Target, SsrA-binding protein from Verrucomicrobiales: MSDEISKNRKARHEYHILETYEAGMELKGTEVKSIRAGKVNIADSFARVEKGQLFLYGCDIQPWETAGSWFQHQSRRPRRLLVHKSEILKLDLQTSQKGCTLVCLRMYWHNRKVKVEIGVAKGKTHTDKRHALKDQVEKREAQREMSRFNKGR

Starting minibinder, 71 residues: GESLEEWARRERREIREIRKDLMEWLRRKRKKGKISAKQFKRFEKRVEEYMRDLEKELEEYVRRAEEEERQ

Folding the sequences together gives this model.
Amino acid sequence: MSDEISKNRKARHEYHILETYEAGMELKGTEVKSIRAGKVNIADSFARVEKGQLFLYGCDIQPWETAGSWFQHQSRRPRRLLVHKSEILKLDLQTSQKGCTLVCLRMYWHNRKVKVEIGVAKGKTHTDKRHALKDQVEKREAQREMSRFNKGR
Amino acid sequence: GESLEEWARRERREIREIRKDLMEWLRRKRKKGKISAKQFKRFEKRVEEYMRDLEKELEEYVRRAEEEERQ
């Protein structure tokens, strides 16, 4: 049984990931049900620091359907991400650097809560993508030997 | 249940903890060579401004709350 809900393979292809942060996500009950059913897509998602808070955009959570009813859902509504106060400034400082953005790398269960891994990401150039393909083989070997991401942040 | 004075003391303590965490994070990035000395100084200035703004907001709230208690 995997704790992983969704993984953003597009983001890892398109970006160098400089640093990662674990965040909670403020969700409606119907959204949690849809996530449990696997009806979520994070491929186009990104995060922004706005007015001292962190928000996830572009995350598609299909509406939870009940028998005999349909409702207009805001499947891609902005969702507040829950991090420590100091982490908000860390993210803001890093995204103030040119070419840096925040992407959602994966979504997973932790203690019956939905969590996301947010990456500080810098876009790859075309040349970087060719080198990254070669480096992916080497990186797989290095990642087997490296420690996991720090979950206590 | 918490008095304004108790609340303010707790908030001031939290502000100190936030500053400590931010400065430790900056020092680690500088030590590991992830940011230049110039970037460190720029980020340090931003941390100082942020912390000053937090303190200012807290003290303004306390002043306003004290005025309401007198009225």

The site centred on a target helix, where L89 and L93 offered a hydrophobic patch among the polar K85, S86, K90, D92 and Q94, with E19 on a nearby strand. The binder met it with two helices, the first bearing I18, D21, L22, W25 and K29, the second F43, R46 and Y50.

Every structure and binding effect described here was computed, and none was measured. Each mutant was built on and compared with the baseline, the best design up to that point. All changes were to the binder.

## Mutant 1

R19→H replaced a first-helix arginine that had no lasting contact with the target. Computed binding went up, and the change entered the baseline. The histidine made no steady contact either, so the interface did not explain the gain.

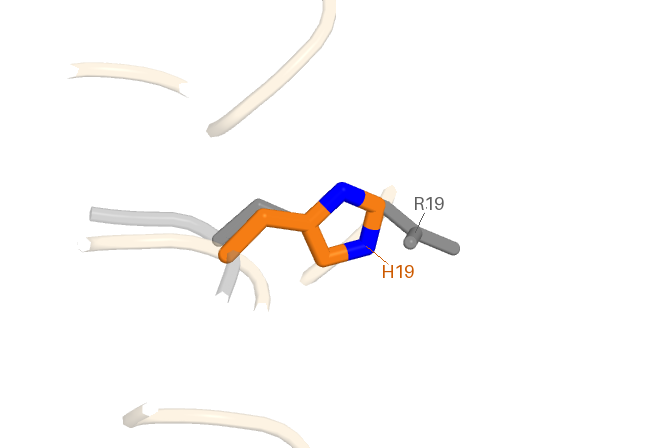
R19→H, with no target residue near enough to draw; close-ups show old side chains in gray, new ones in orange and target residues in blue. Each close-up shows one of several predicted models, with close polar atoms joined by dashes; the description keeps to bonds found in a majority of the models.

## Mutant 2

W25→N was paired with Y50→F. The tryptophan had rested against target K90, L93 and Q94, and the tyrosine against L89. The pair was predicted to weaken binding sharply, leaving no reliable placement for the binder. Small, polar asparagine probably could not replace the broad indole ring, although the loss of the tyrosine hydroxyl may also have mattered.

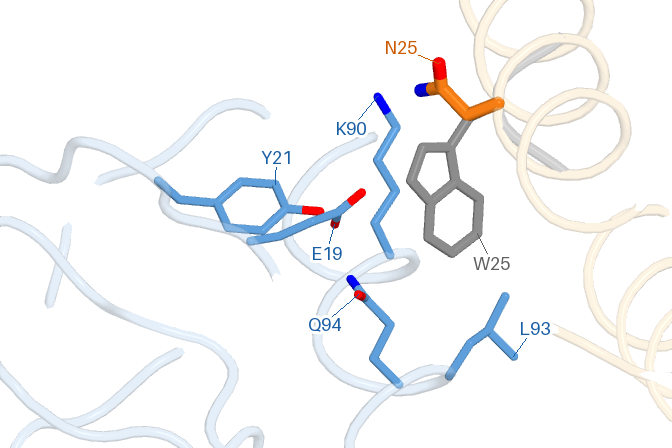
W25→N laid onto the baseline pose, with target E19, Y21, K90, L93 and Q94.

## Mutant 3

F43→Y added a hydroxyl to a second-helix ring lying against target L93 and Q97. Computed binding went down. Y43 kept both contacts and gained a hydrogen bond to Q97, while binder I18 picked up target K85. Perhaps the new bond did not repay the cost of stripping water from the hydroxyl: an added contact need not be a net gain.

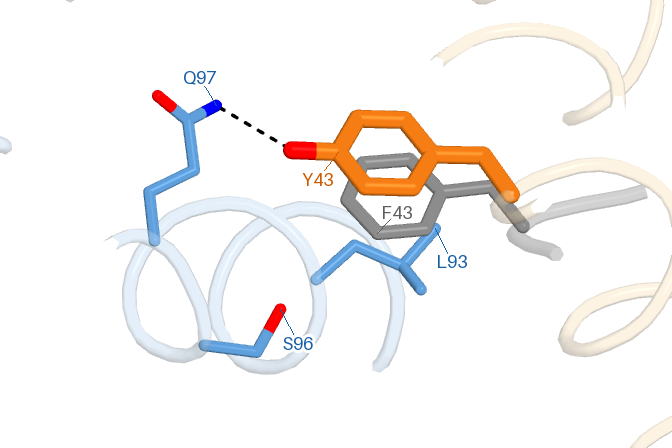
F43→Y beside target L93, S96 and Q97.

## Mutant 4

D21→E and R46→L altered both helices. D21 had a hydrogen bond to target S86 and a salt bridge to K90; R46 bridged to D92 and leaned on L93. Computed binding fell steeply, and the binder's position became uncertain. Leucine cannot form a salt bridge and glutamate may have overreached its partners, but the two effects could not be separated.

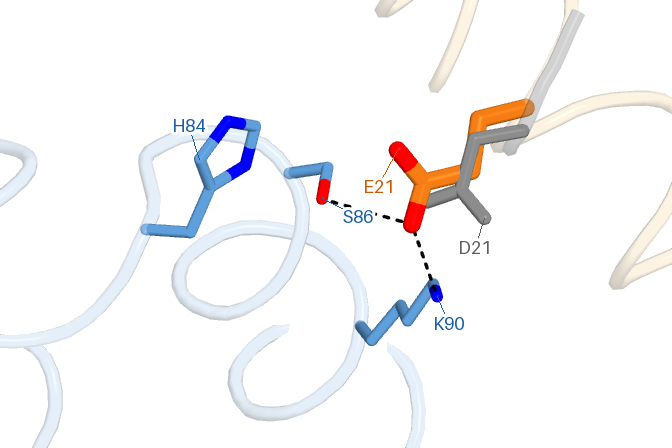
D21→E near target H84, S86 and K90.

## Mutant 5

W25→M and K29→I replaced the ring covering target K90, L93 and Q94 and the lysine paired with target E19. A large weakening of binding was predicted, with no trustworthy arrangement of the complex. Both new residues were hydrophobic, but methionine lacks a flat face and isoleucine a charge, and either loss could have been responsible.

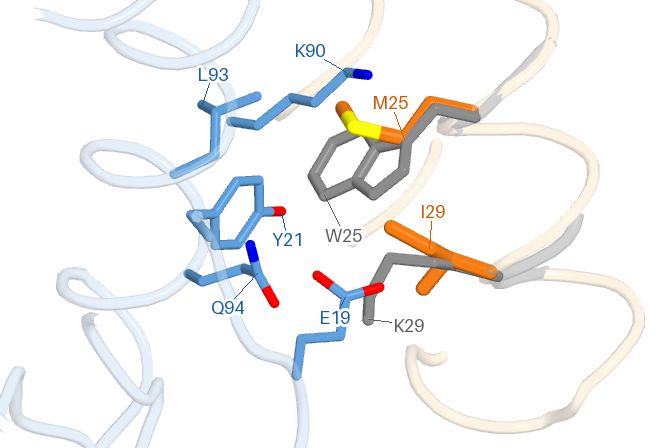
W25→M and K29→I laid onto the baseline pose, with target E19, Y21, K90, L93 and Q94.

## Mutant 6

L22→F enlarged a first-helix residue nestled among target S86, L89 and K90. This single change sent computed binding far down, and the binder no longer docked convincingly. The space probably suited leucine but was too tight for a rigid ring.

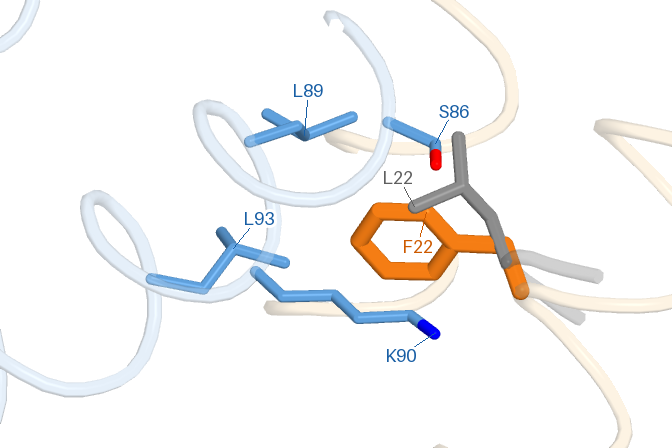
L22→F among target S86, L89, K90 and L93.

## Mutant 7

Y50→E put an acid in place of the ring touching target L89. It was predicted to weaken binding. E50 still reached L89, and binder I18 gained a contact with target K85, but a charged side chain was presumably a poorer cover for leucine than an aromatic one.

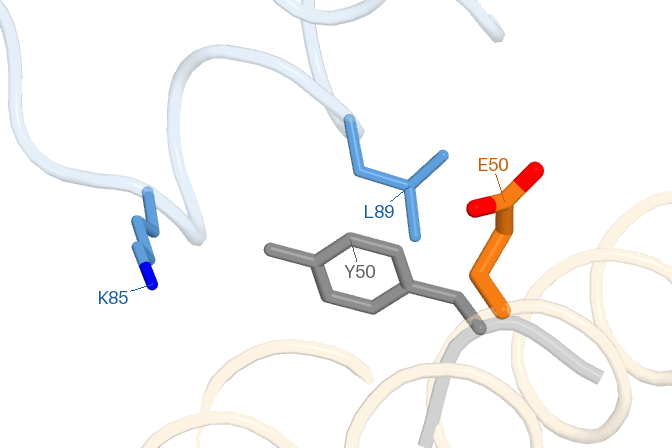
Y50→E beside target K85 and L89.

## Mutant 8

I18→R came with F43→Y. In the baseline, I18 only grazed target S86, while F43 lay against L93 and Q97. Computed binding dropped heavily, and no dependable complex emerged. Since Y43 alone had cost less, the arginine probably added to the damage, perhaps by bringing positive charge near target K85.

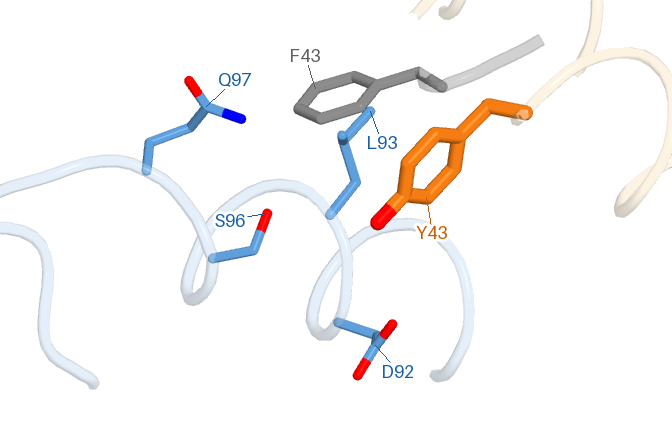
F43→Y with target D92, L93, S96 and Q97.

## Mutant 9

W7→Y and I15→N changed first-helix residues, neither in steady contact with the target. Together they were predicted to strengthen binding, and both joined H19 in the baseline. The new side chains also lacked stable contacts, though binder I18 now touched target K85. That contact had appeared in less favorable mutants too, so the reason remained unclear.

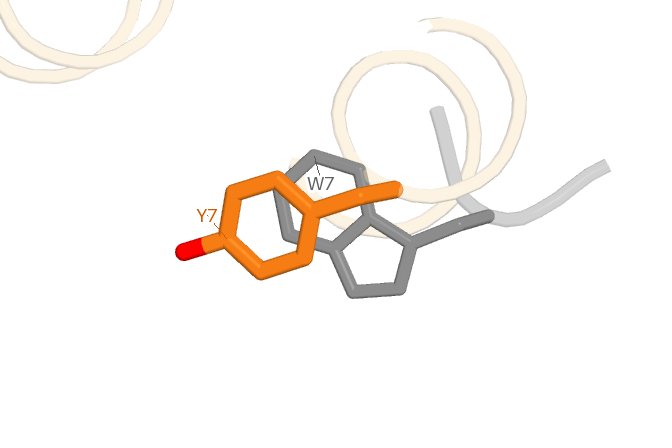
W7→Y, with no target residue close enough to be shown.

## Mutant 10

I18→N and D21→F replaced an isoleucine against target K85 and S86 and the aspartate bonded to S86 and K90. Computed binding went down by a wide margin, with the docking left unresolved. Phenylalanine can make neither of the aspartate's polar bonds, a plausible cause, though N18 may have contributed.

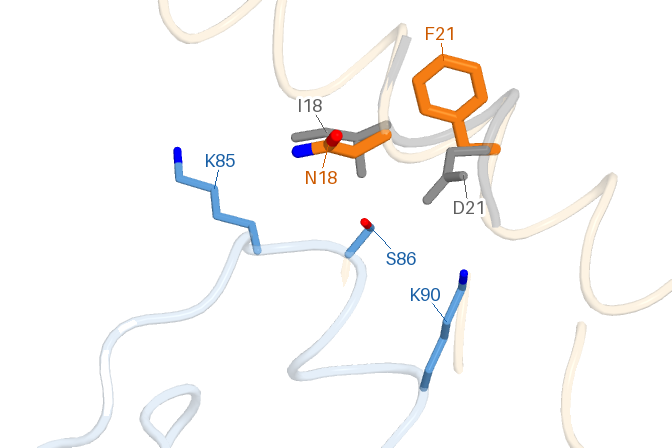
I18→N and D21→F facing target K85, S86 and K90.

## Mutant 11

F43→E and Y50→F changed the second helix's rings, one on target L93 and Q97, the other on L89. The prediction was for much weaker binding. E43 kept only L93, F50 touched K85 and L89, and binder K29 lost its salt bridge to target E19. A carboxylate beside leucine seemed the likelier culprit, but neither change was tried alone.

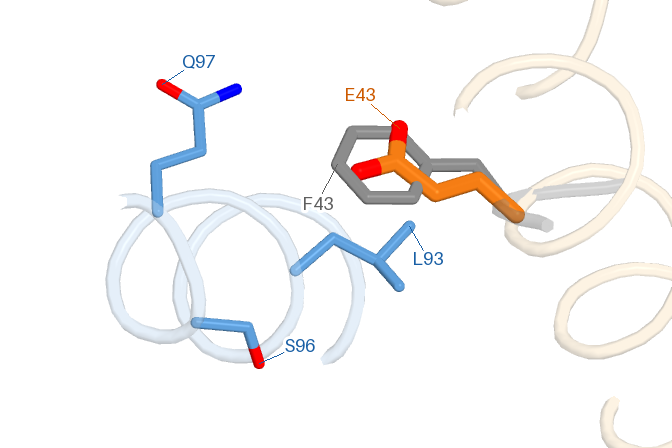
F43→E next to target L93, S96 and Q97.

## Mutant 12

W25→Y was combined with F43→Y. In this baseline W25 donated a hydrogen bond to target E19 besides covering K90, L93 and Q94; F43 touched L93 and Q97. Computed binding plunged, and the binder could not be placed with confidence. The loss exceeded that seen earlier for Y43 alone, suggesting that a smaller aromatic could not stand in for tryptophan.

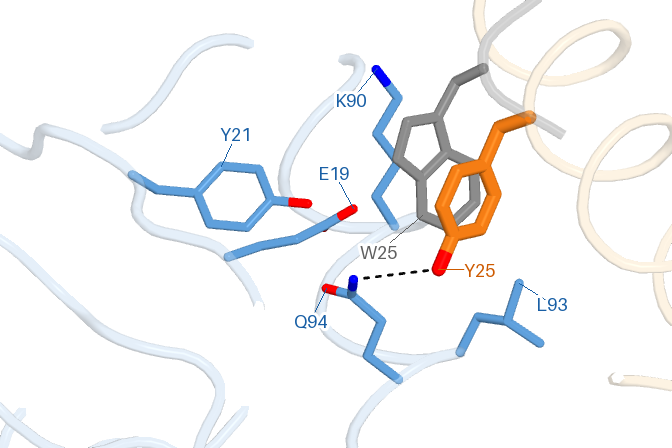
W25→Y with target E19, Y21, K90, L93 and Q94.

## Mutant 13

E11→Q neutralized a residue that just brushed target K85, and R46→P removed the arginine contacting D92 and L93. These changes were predicted to weaken binding greatly, and gave no credible binding geometry. Proline lacks a backbone NH, so it may have distorted the second helix as well as removing the salt bridge; the share due to Q11 was unknown.

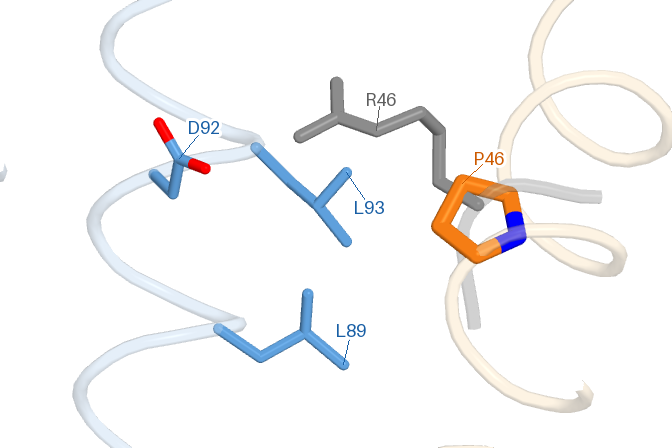
R46→P near target L89, D92 and L93.

## Mutant 14

W25→M and Y50→R removed the ring contacting target E19, K90, L93 and Q94 and the ring on L89. Computed binding went far down, without a well-defined complex. Flexible chains on both helices probably covered the hydrophobic patch less well than the rings had.

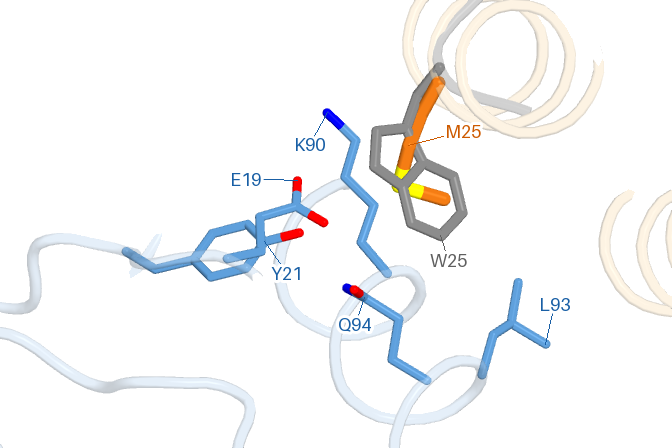
W25→M laid onto the baseline pose, beside target E19, Y21, K90, L93 and Q94.

## Mutant 15

K29→R accompanied F43→Y. The lysine had bridged to target E19 and touched Q94, and the phenylalanine had met L93 and Q97. Predicted binding weakened severely. R29 only skimmed E19, Q94 and Q97, Y43 retained just L93, and binder W25 lost its hydrogen bond to E19. Keeping the charge was apparently not enough to preserve the bonds around E19.

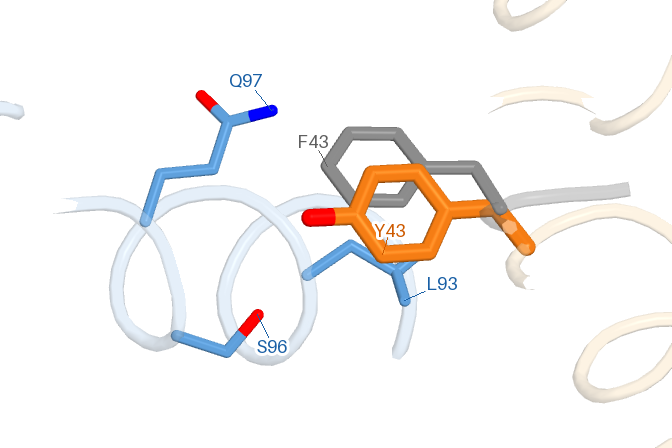
F43→Y alongside target L93, S96 and Q97.

## Mutant 16

L22→V shortened the side chain among target S86, L89 and K90, while R46→E reversed the charge that paired with D92, beside L93. Computed binding suffered a large fall, and the placement was unreliable. Valine may have left a cavity, glutamate may have repelled D92, or both.

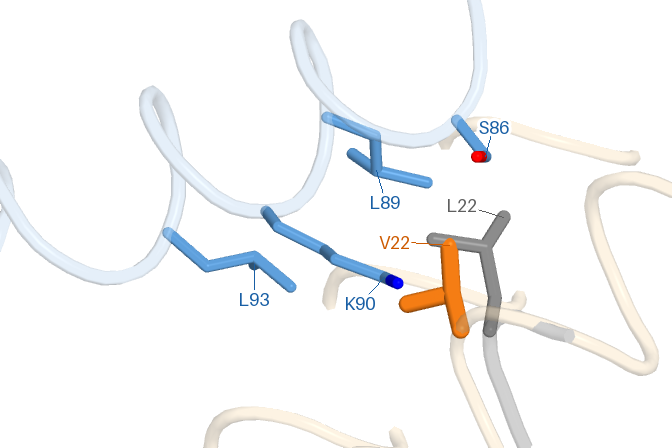
L22→V among target S86, L89, K90 and L93.

## Mutant 17

R46→Y and Y50→V replaced second-helix neighbors, the first contacting target D92 and L93, the second L89. They were predicted to weaken binding drastically, with no clear bound arrangement. A ring at 46 probably could not make up for both the lost charge and the reduced bulk at 50.

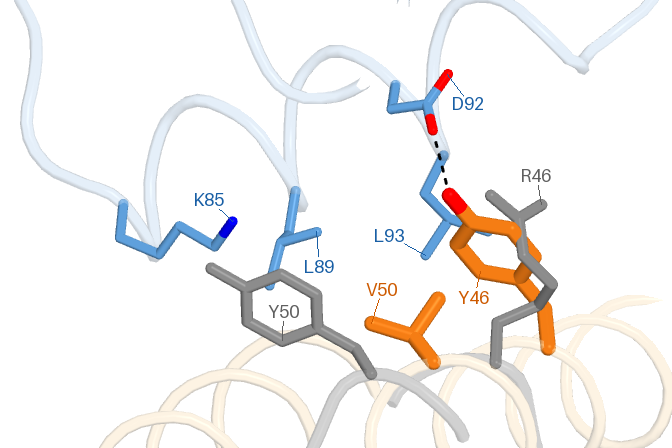
R46→Y and Y50→V with target K85, L89, D92 and L93.

## Mutant 18

I18→A trimmed the residue against target K85 and S86, and D53→F replaced a second-helix acid with no steady target contact. Computed binding went up, and both changes were kept.

A18 touched only S86, while F53 lightly brushed target K51, G52 and F149. Binder E11 gained a salt bridge and N15 a hydrogen bond, both to target K85. Binder D21 settled against S86, although W25 lost its hydrogen bond to E19. Alanine may have made room for K85 to reach polar partners, but the credit could not be divided between the two changes.

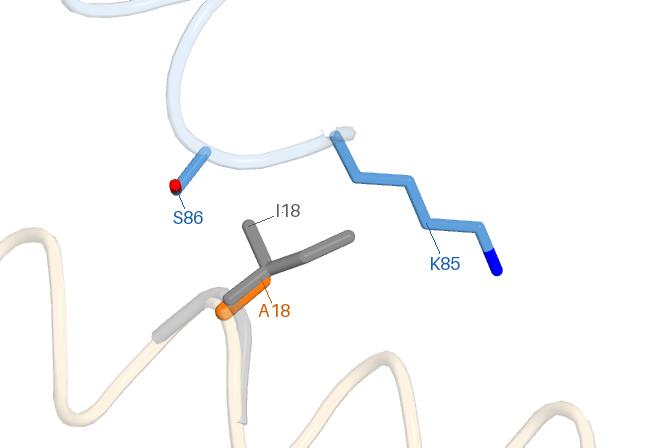
I18→A with target K85 and S86, the old binder laid onto the new pose.

## What the target wants

Mutant 18 was the best design, carrying W7→Y, I15→N, I18→A, R19→H and D53→F. Its interface was modelled with confidence, and its computed binding was far above that of the start.

Final sequence: GESLEEYARRERRENREAHKDLMEWLRRKRKKGKISAKQFKRFEKRVEEYMRFLEKELEEYVRRAEEEERQ

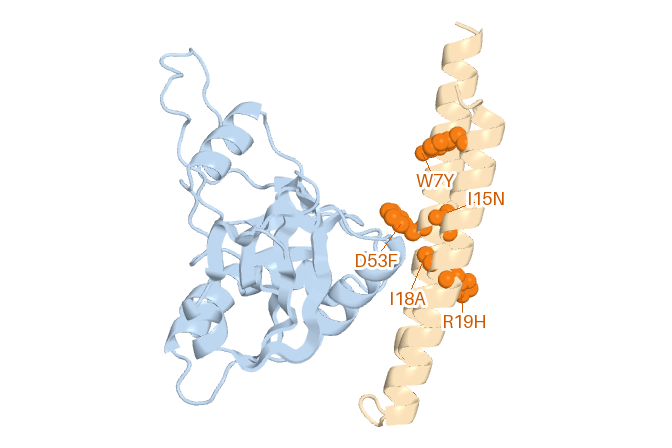
The final complex, with the target pale blue, the binder pale orange and side chains that differ from the start as orange spheres.

The predictions favored a closely fitted hydrophobic center: binder L22, V47 and Y50 on target L89, F43 on L93, and the broad W25 ring across K90 and Q94. In the final model, Y50 also touched target I88 and K85 and hydrogen-bonded to the K85 backbone.

Around that center they favored complementary polar groups: binder D21 for target S86 and K90, K29 for E19, R46 for D92, and E11 and N15 for K85. A small residue at 18 and a ring at 53 were favored as a pair.

The clearest things to avoid, each tested alone, were a ring at 22, a hydroxyl on the ring at 43 and an acid at 50. Every replacement of D21, W25, K29 or R46 also lowered computed binding, though always alongside another change. The predicted gains came from the margins of the interface and beyond, with the central residues left in place.